# Redesigning a nanobody against ribosomal protein bL28

The target is bL28, a protein of the large subunit of the bacterial ribosome. Its binding site combines a helical face bearing Ala53, Leu56, Arg57, Val59, Asp60 and His61 with a strand running from Val34 to Leu38 and the nearby loop residue Asn32.

Target sequence: MARRCELTGKGTQTGHLVSHSNHKTKTVFRPNLVNVTLQSDALGRSIRLRVSANALRTVDHRGGLDAFLVKAPAGELSPGALILKRDIEKKLAAN

Starting nanobody: QVQLQESGGGLVQPGGSLRLSCAASGSISGIDLVGWYRQAPGKQREPVAISLKGRMTTYAEPVKGRFTISRDNAQNKVYLQMNSLKPEDTAVYYCWLVPDRSDDESWGQGTQVTVSS

Modelled complex:
């Protein structure tokens, strides 16, 4: 069973590197998943998540977990992240 | 390939402080993720603190408020200030980074921290 990013749902998978000469090389590509604790100011708590390095870079670029989830299209989020998005949006709307 | 070397570990009493240092063989200013992991005997290696290029930091809950990660991009060093140390902080601490264009992690060899009365 592949490990999955808890924000985007993307998992560990076998990948291929294809050169410009159409030479096919089989290489196992394993995106790193990191366990991190991210603060949600809207929810007033920290949330422990296993996320890809790429997702974590995007969270950082957008200025944190709340901003990431609010901006992210629902189709790009895992089921668990979508629940968090909805909770955060509800909190922000109540203010 | 960036090489990492930790220092600053040792034996300390509960309530004490240590500052870990990690020297990188190359520039870290362009590296998005740097951080510290730890591994206690018989347990899985776990993240402790991660610093991102965009200035976000994240800490494991048991160390939040007690540990502080910092970078010195000019000297290519990463630090972990550990205050109010507890016996459960006893572990080998590893410096860690992930380069911008690679999912390959780089790890230091580790430095032992022992918190014992």
């Amino acid at each position: 069973m592949a490990r999955r990013c808890e924000l985007t749902g993307k998992g560990t998978q076998t990948g291929h590197l294809v050169s410009h000469s159409n030479h096919k090389t089989k290489t196992v590509f394993r995106p790193n998943l990191v366990n991190v604790t991210l603060q949600s100011d809207a929810l007033g708590r920290s949330i422990r998540l296993r996320v890809s390095a790429n997702a974590l870079r995007t969270v950082d670029h957008r200025g944190g977990l709340d901003a990431f989830l609010v901006k992210a299209p629902a189709g790009e989020l895992s089921p668990g992240a979508l629940i968090l998005k909805r909770d955060i949006e509800k909190k922000l709307a109540a203010n | 390939q960036v090489q990492l070397q930790e220092s600053g570990g040792g034996l300390v009493q509960p309530g004490g402080s240590l500052r870990l240092s990690c020297a990188a063989s190359g520039s870290i200013s362009g590296i998005d993720l740097v951080g510290w992991y730890r591994q206690a005997p018989g347990k899985q290696r776990e993240p402790v603190a991660i610093s991102l290029k965009g200035r976000m930091t994240t800490y494991a809950e048991p160390v939040k408020g007690r540990f502080t990660i910092s970078r010195d991009n000019a000297q290519n060093k990463v630090y972990l200030q550990m205050n109010s140390l507890k016996p459960e902080d006893t572990a080998v601490y590893y410096c860690w980074l992930v380069p911008d264009r690679s999912d390959d992690e780089s790890w230091g060899q580790g430095t032992q921290v022992t918190v014992s009365s």

All structures and binding effects here are computed, not measured. Numbering is sequential along each chain rather than following an antibody scheme. Every replacement is in the binder, and each variant is built on and compared with the template, the best design so far.

## R55M

Would you expect R55M to help the binder engage the target?

Result: No, it is predicted to hinder engagement. Arg55 in CDR2 only grazes target Asp60, yet methionine leaves the docking uncertain. The positive charge may matter near that acid.

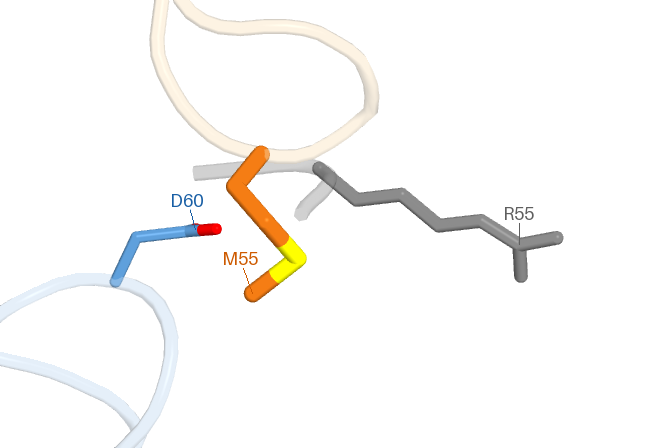
R55M near target Asp60, with the old side chain gray, the new one orange and target residues blue. Dashes in these pictures mark polar contacts in a single prediction; the text follows the consensus of the predictions, so the two can differ.

## T58I

Where does T58I stand relative to the template?

Result: Ahead in predicted binding, so it becomes the template. Thr58 in CDR2 rests on target Val36 and hydrogen-bonds to the backbone of Thr37. Isoleucine gives up that bond but reaches target Leu38 and Leu56 as well as Val36, suggesting that this greasy patch favors a hydrocarbon side chain.

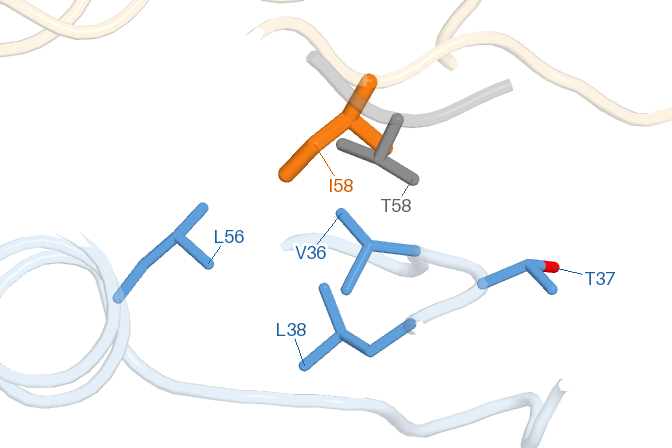
T58I with target Val36, Thr37, Leu38 and Leu56.

## G54R and R101Q

Should G54R with R101Q go into affinity maturation?

Result: Optional; predicted binding is about the same, and the template stays. In CDR2, Arg54 keeps glycine's backbone bond to target Asp60 and adds packing against Asp60 and His61. In CDR3, Gln101 skims target Arg57 just as arginine does. Elsewhere, binder Glu105 gains contact with target Asn32 while binder Ser102 loses its backbone bond to Arg57, so gains and losses may cancel.

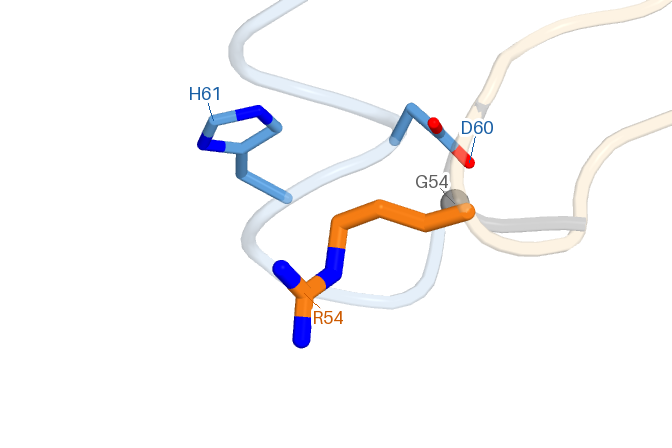
G54R with target Asp60 and His61.

## L52Y

Is L52Y likely to help engagement?

Result: No, it is predicted to hurt badly. Leu52 in CDR2 lies against target Leu56 and Asp60. With tyrosine, no dependable complex emerges, perhaps because the ring fits poorly against the helix.

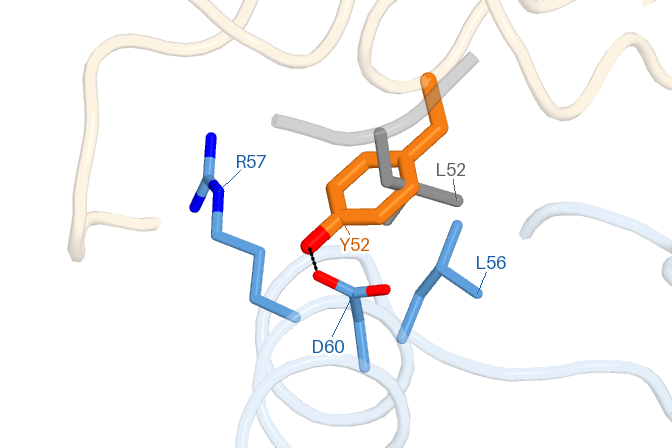
L52Y with target Leu56, Arg57 and Asp60.

## D32E and S102P

How does D32E with S102P compare with the template?

Result: It falls behind in predicted binding. Both original residues hold target Arg57: Asp32 in CDR1 by a salt bridge, Ser102 in CDR3 through its backbone. Glutamate lengthens the acid and proline constrains the loop, and either could explain the uncertain docking.

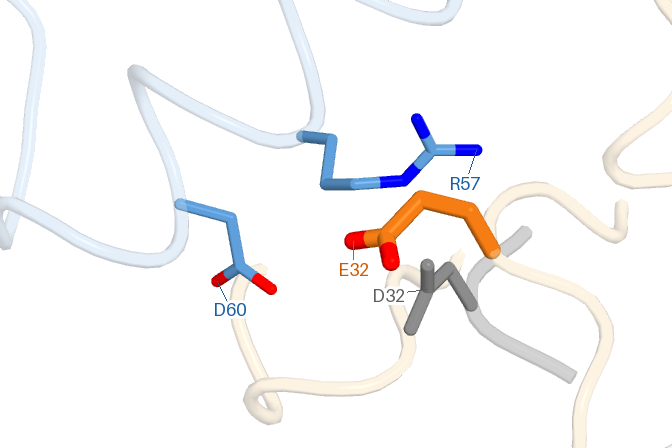
D32E with target Arg57 and Asp60.

## K53H and R55T

Do K53H and R55T belong in the next round?

Result: No; together they severely undermine predicted binding. Lys53 and Arg55 in CDR2 only brush target Asp60, but the variant has no reliable placement. Losing positive charge near the acid is a plausible cause, as with R55M.

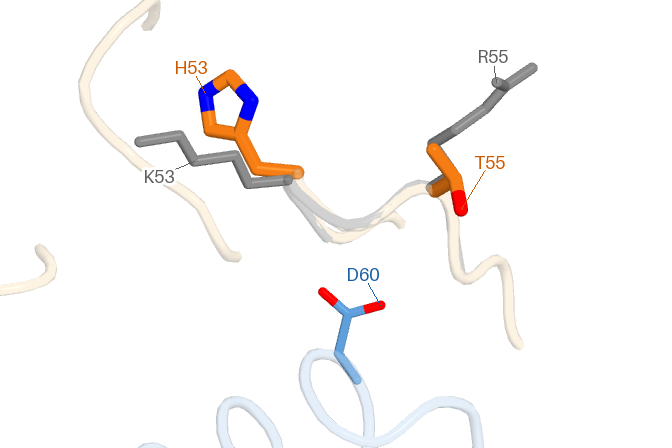
K53H and R55T near target Asp60.

## M56E

Would you expect M56E to help?

Result: No, predicted engagement is much weaker. Met56 in CDR2 covers target Val59 and Asp60, bonding to the latter through its backbone. Glutamate would put negative charge beside both a hydrophobic residue and an acid, which may be why the docking becomes unreliable.

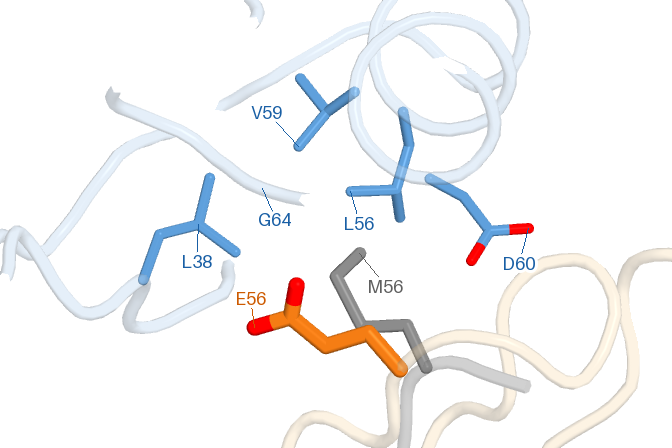
M56E overlaid on the template's pose, with target Leu38, Leu56, Val59, Asp60 and Gly64.

## I50R

Where does I50R stand against the template?

Result: Far behind in predicted binding. Ile50 in CDR2 makes only light contact with target Val34 and Val36. A long, charged arginine probably suits these valines poorly, and no convincing pose is found.

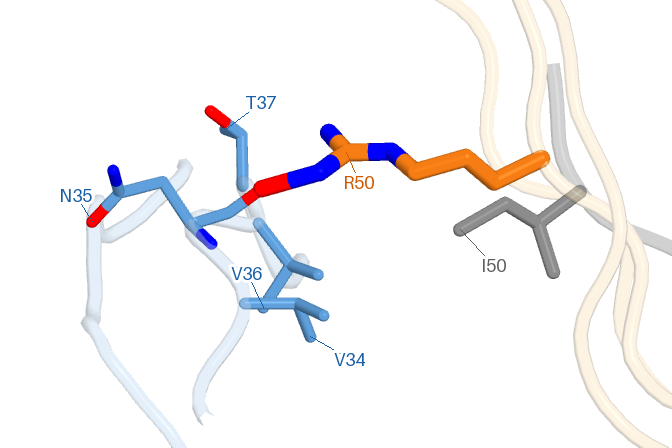
I50R beside target Val34, Asn35, Val36 and Thr37.

## E105Y

Should E105Y be carried forward?

Result: No; it reduces predicted binding. Glu105 in CDR3 sits at the fringe of target Asn32, and with tyrosine the complex is poorly defined. So light a contact does not explain the loss.

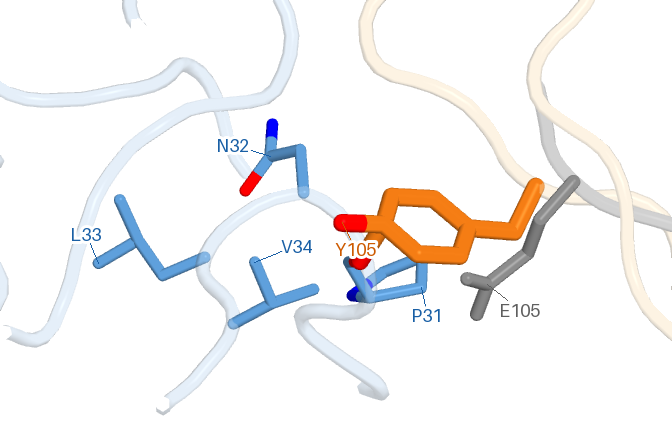
E105Y with target Pro31, Asn32, Leu33 and Val34.

## R55D and V98T

Are R55D and V98T likely to aid engagement?

Result: No, the predicted loss is large. Aspartate reverses the charge of binder Arg55 near target Asp60. Threonine adds a hydroxyl where Val98 in CDR3 grazes target Ala53 and Arg57. Either could account for the unsettled docking.

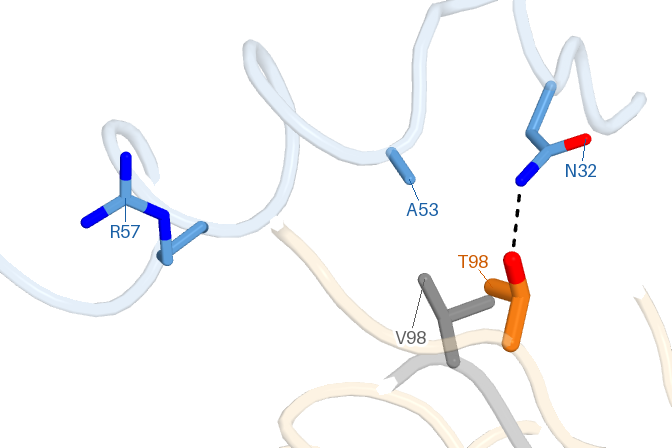
V98T with target Asn32, Ala53 and Arg57.

## L52I

How does L52I rank against the template?

Result: Far behind in predicted binding. Isoleucine matches leucine's size but branches closer to the backbone, and the fit against target Leu56 and Asp60 is no longer reliably reproduced. Taken with L52Y, this suggests that leucine's particular shape matters.

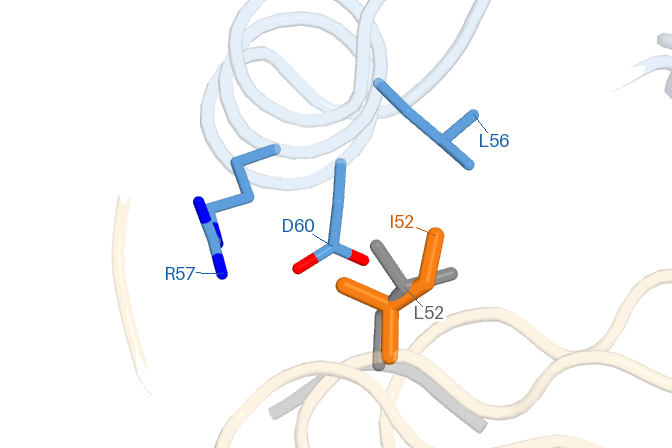
L52I with target Leu56, Arg57 and Asp60.

## L33D

Should L33D enter affinity maturation?

Result: No; predicted binding drops sharply. Leu33 in CDR1 nestles against target Ala53 and Arg57. Aspartate might seem a good partner for arginine, but it yields no trustworthy pose, probably because this spot needs nonpolar packing.

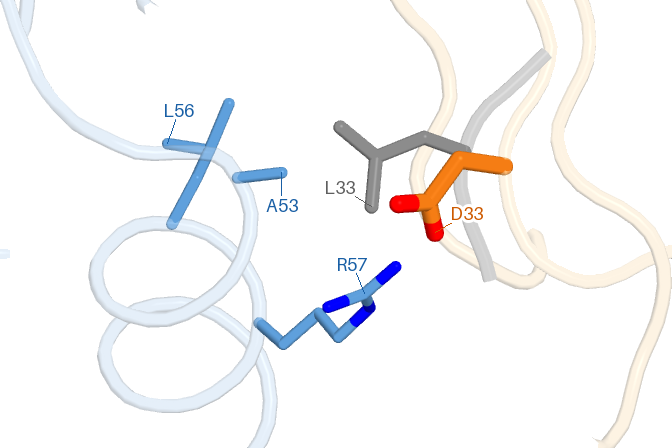
L33D overlaid on the template's pose, with target Ala53, Leu56 and Arg57.

## G30N and G54R

Would you expect G30N with G54R to help?

Result: Yes, they are predicted to help, and both join the template. Position 30 in CDR1 has no lasting target contact before or after. Arg54 keeps the backbone bond to target Asp60, lies against Asp60 and His61, and now hydrogen-bonds to His61. Binder Arg55 gains a backbone bond to Asp60, and binder Leu33 reaches target Leu56. Arginine suits this polar, acidic spot, but G54R with R101Q brought no gain, so neither replacement earns sole credit.

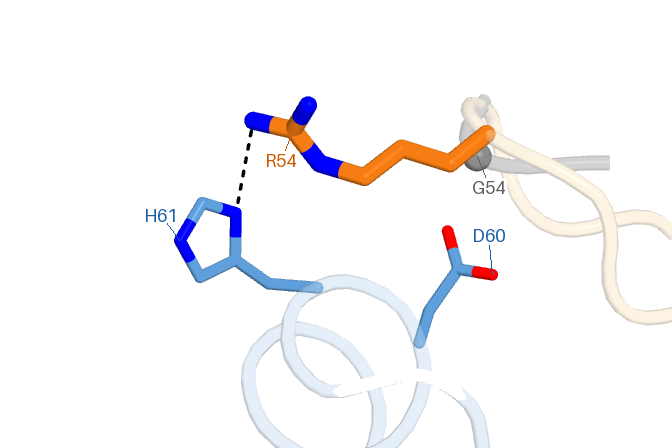
G54R with target Asp60 and His61.

## D32Y and D103S

Where do D32Y and D103S leave the binder?

Result: Far behind the template in predicted binding. Tyrosine removes binder Asp32's salt bridge to target Arg57. Serine replaces Asp103 in CDR3, whose backbone bonds to target Asn32. The docking becomes doubtful, possibly from the lost negative charge, though the two effects cannot be separated.

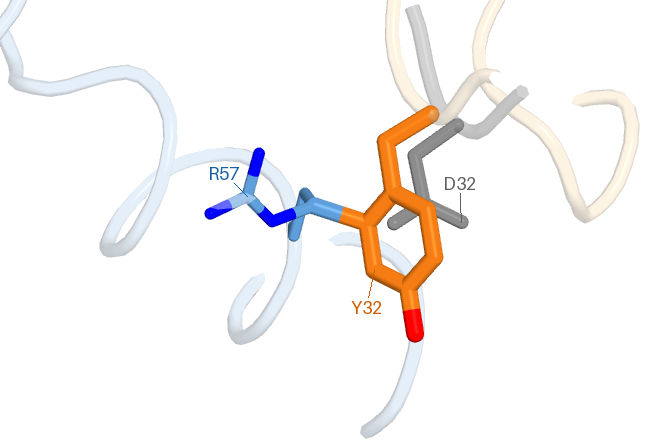
D32Y beside target Arg57.

## P99E

Does P99E belong in the next round?

Result: Yes; it greatly boosts predicted binding and enters the template. Pro99 in CDR3 bonds to target Arg57 through its backbone, whereas Glu99 hardly meets it. Instead, binder Asp100 and Asp103 gain salt bridges to Arg57, while binder Leu52 slips off target Leu56. The benefit looks indirect: removing proline may free the loop to turn its acids toward the arginine.

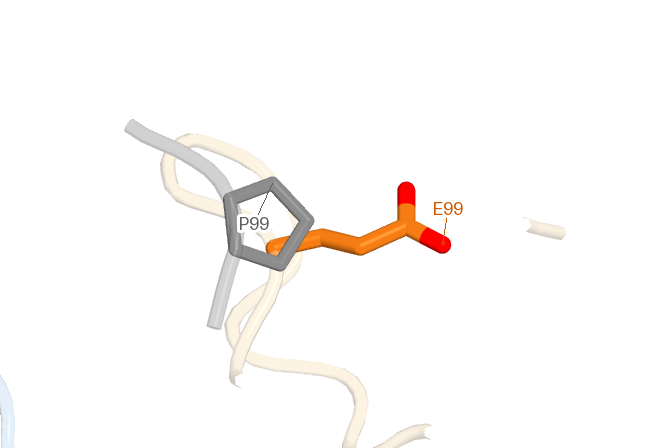
P99E, with no target residue close enough to draw.

## D103L

Is D103L likely to help engagement?

Result: No, it is predicted to hinder it. Leucine keeps the binder's backbone bond to target Asn32 but loses aspartate's side-chain bond to that residue's backbone and its salt bridge to Arg57. A new backbone bond from binder Asp100 to Arg57 apparently cannot compensate.

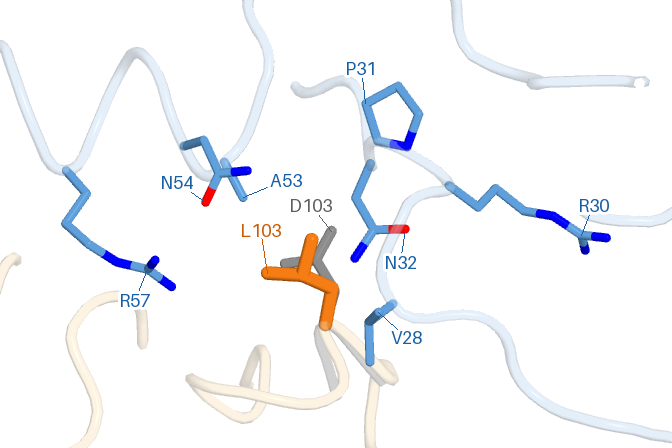
D103L with target residues including Asn32, Ala53 and Arg57.

## D103E and E105W

How does D103E with E105W compare with the template?

Result: About level in predicted binding, so neither is kept. Glu103 preserves the salt bridge to target Arg57 but drops the bonds to Asn32. Trp105 extends glutamate's contact with Asn32 across target Leu33 and Val34. Among other shifts, binder Leu52 regains target Leu56 and binder Leu33 leaves Arg57. Added packing may offset the lost bonds.

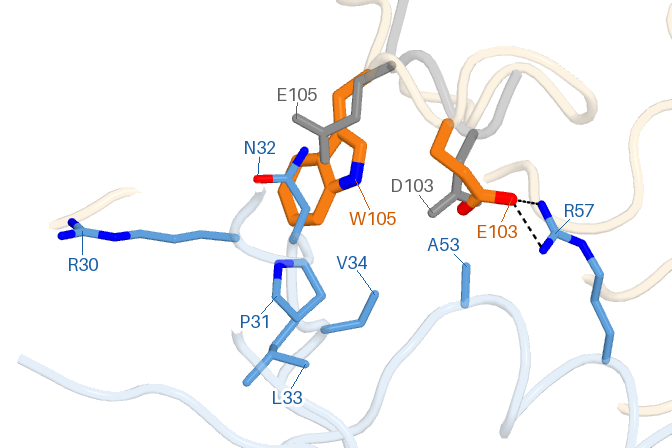
D103E and E105W with target residues including Asn32, Leu33, Val34 and Arg57.

## V98D

Should V98D be carried forward?

Result: No; predicted binding suffers heavily. Binder Val98 lightly touches target Asn32, Ala53 and Arg57, and aspartate leaves no credible pose. Burying a charge here may be costly, even close to arginine.

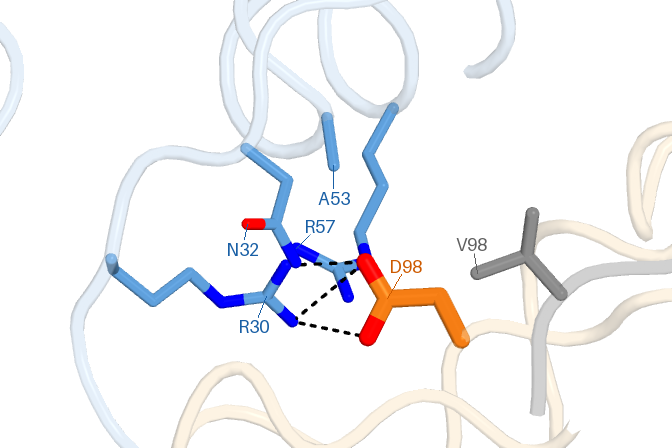
V98D with target Arg30, Asn32, Ala53 and Arg57.

## E105S

Would you expect E105S to help?

Result: Yes, it is predicted to help, and it joins the template. Serine turns glutamate's packing against target Asn32 into a hydrogen bond, and binder Val98 settles onto target Ala53. Binder Leu33 loses contact with target Arg57, and Asp100 loses its salt bridge there. The short hydroxyl side chain seems well placed for Asn32.

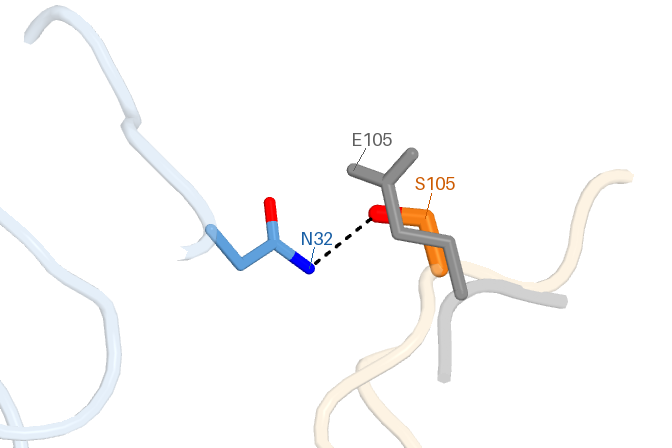
E105S beside target Asn32.

## What bL28 wants from a binder

The best design carries G30N, G54R, T58I, P99E and E105S. Its predicted binding is far better than the starting nanobody's, and its interface is modelled with confidence.

Final sequence: QVQLQESGGGLVQPGGSLRLSCAASGSISNIDLVGWYRQAPGKQREPVAISLKRRMTIYAEPVKGRFTISRDNAQNKVYLQMNSLKPEDTAVYYCWLVEDRSDDSSWGQGTQVTVSS

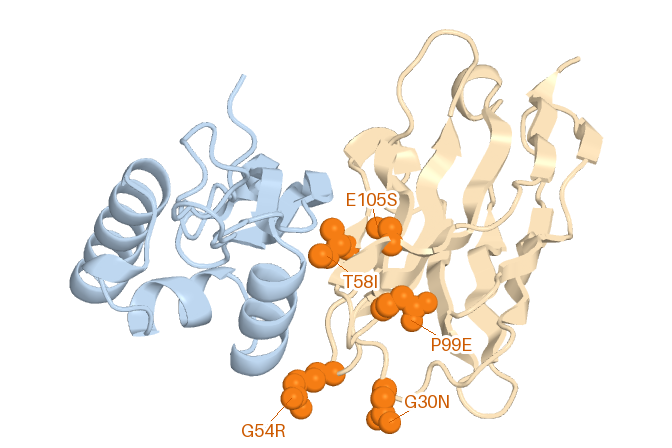
The final complex, with the target pale blue, the binder pale orange and the changed side chains as orange spheres.

The predictions favor acids at binder positions 32 and 103 to pair with target Arg57, with glutamate in place of proline at 99 and a hydrogen-bonding serine at 105 for target Asn32. Around target Asp60 and His61, they favor a basic CDR2, with Lys53, Arg54 and Arg55, that also bonds through its backbone.

Elsewhere they favor well-fitted nonpolar side chains: binder Ile58 on target Val36 and Leu38, Met56 on Val59, Leu33 and Val98 on Ala53, and Leu52 against the helix. Binder Trp96 on target Val34 is present at both start and finish, but is untested.

The predictions argue against charges at binder positions 33, 50, 56 and 98, against reshaping Leu52, and against removing the charge at 55 or 103. Even a residue that scarcely contacts the target can be costly to replace.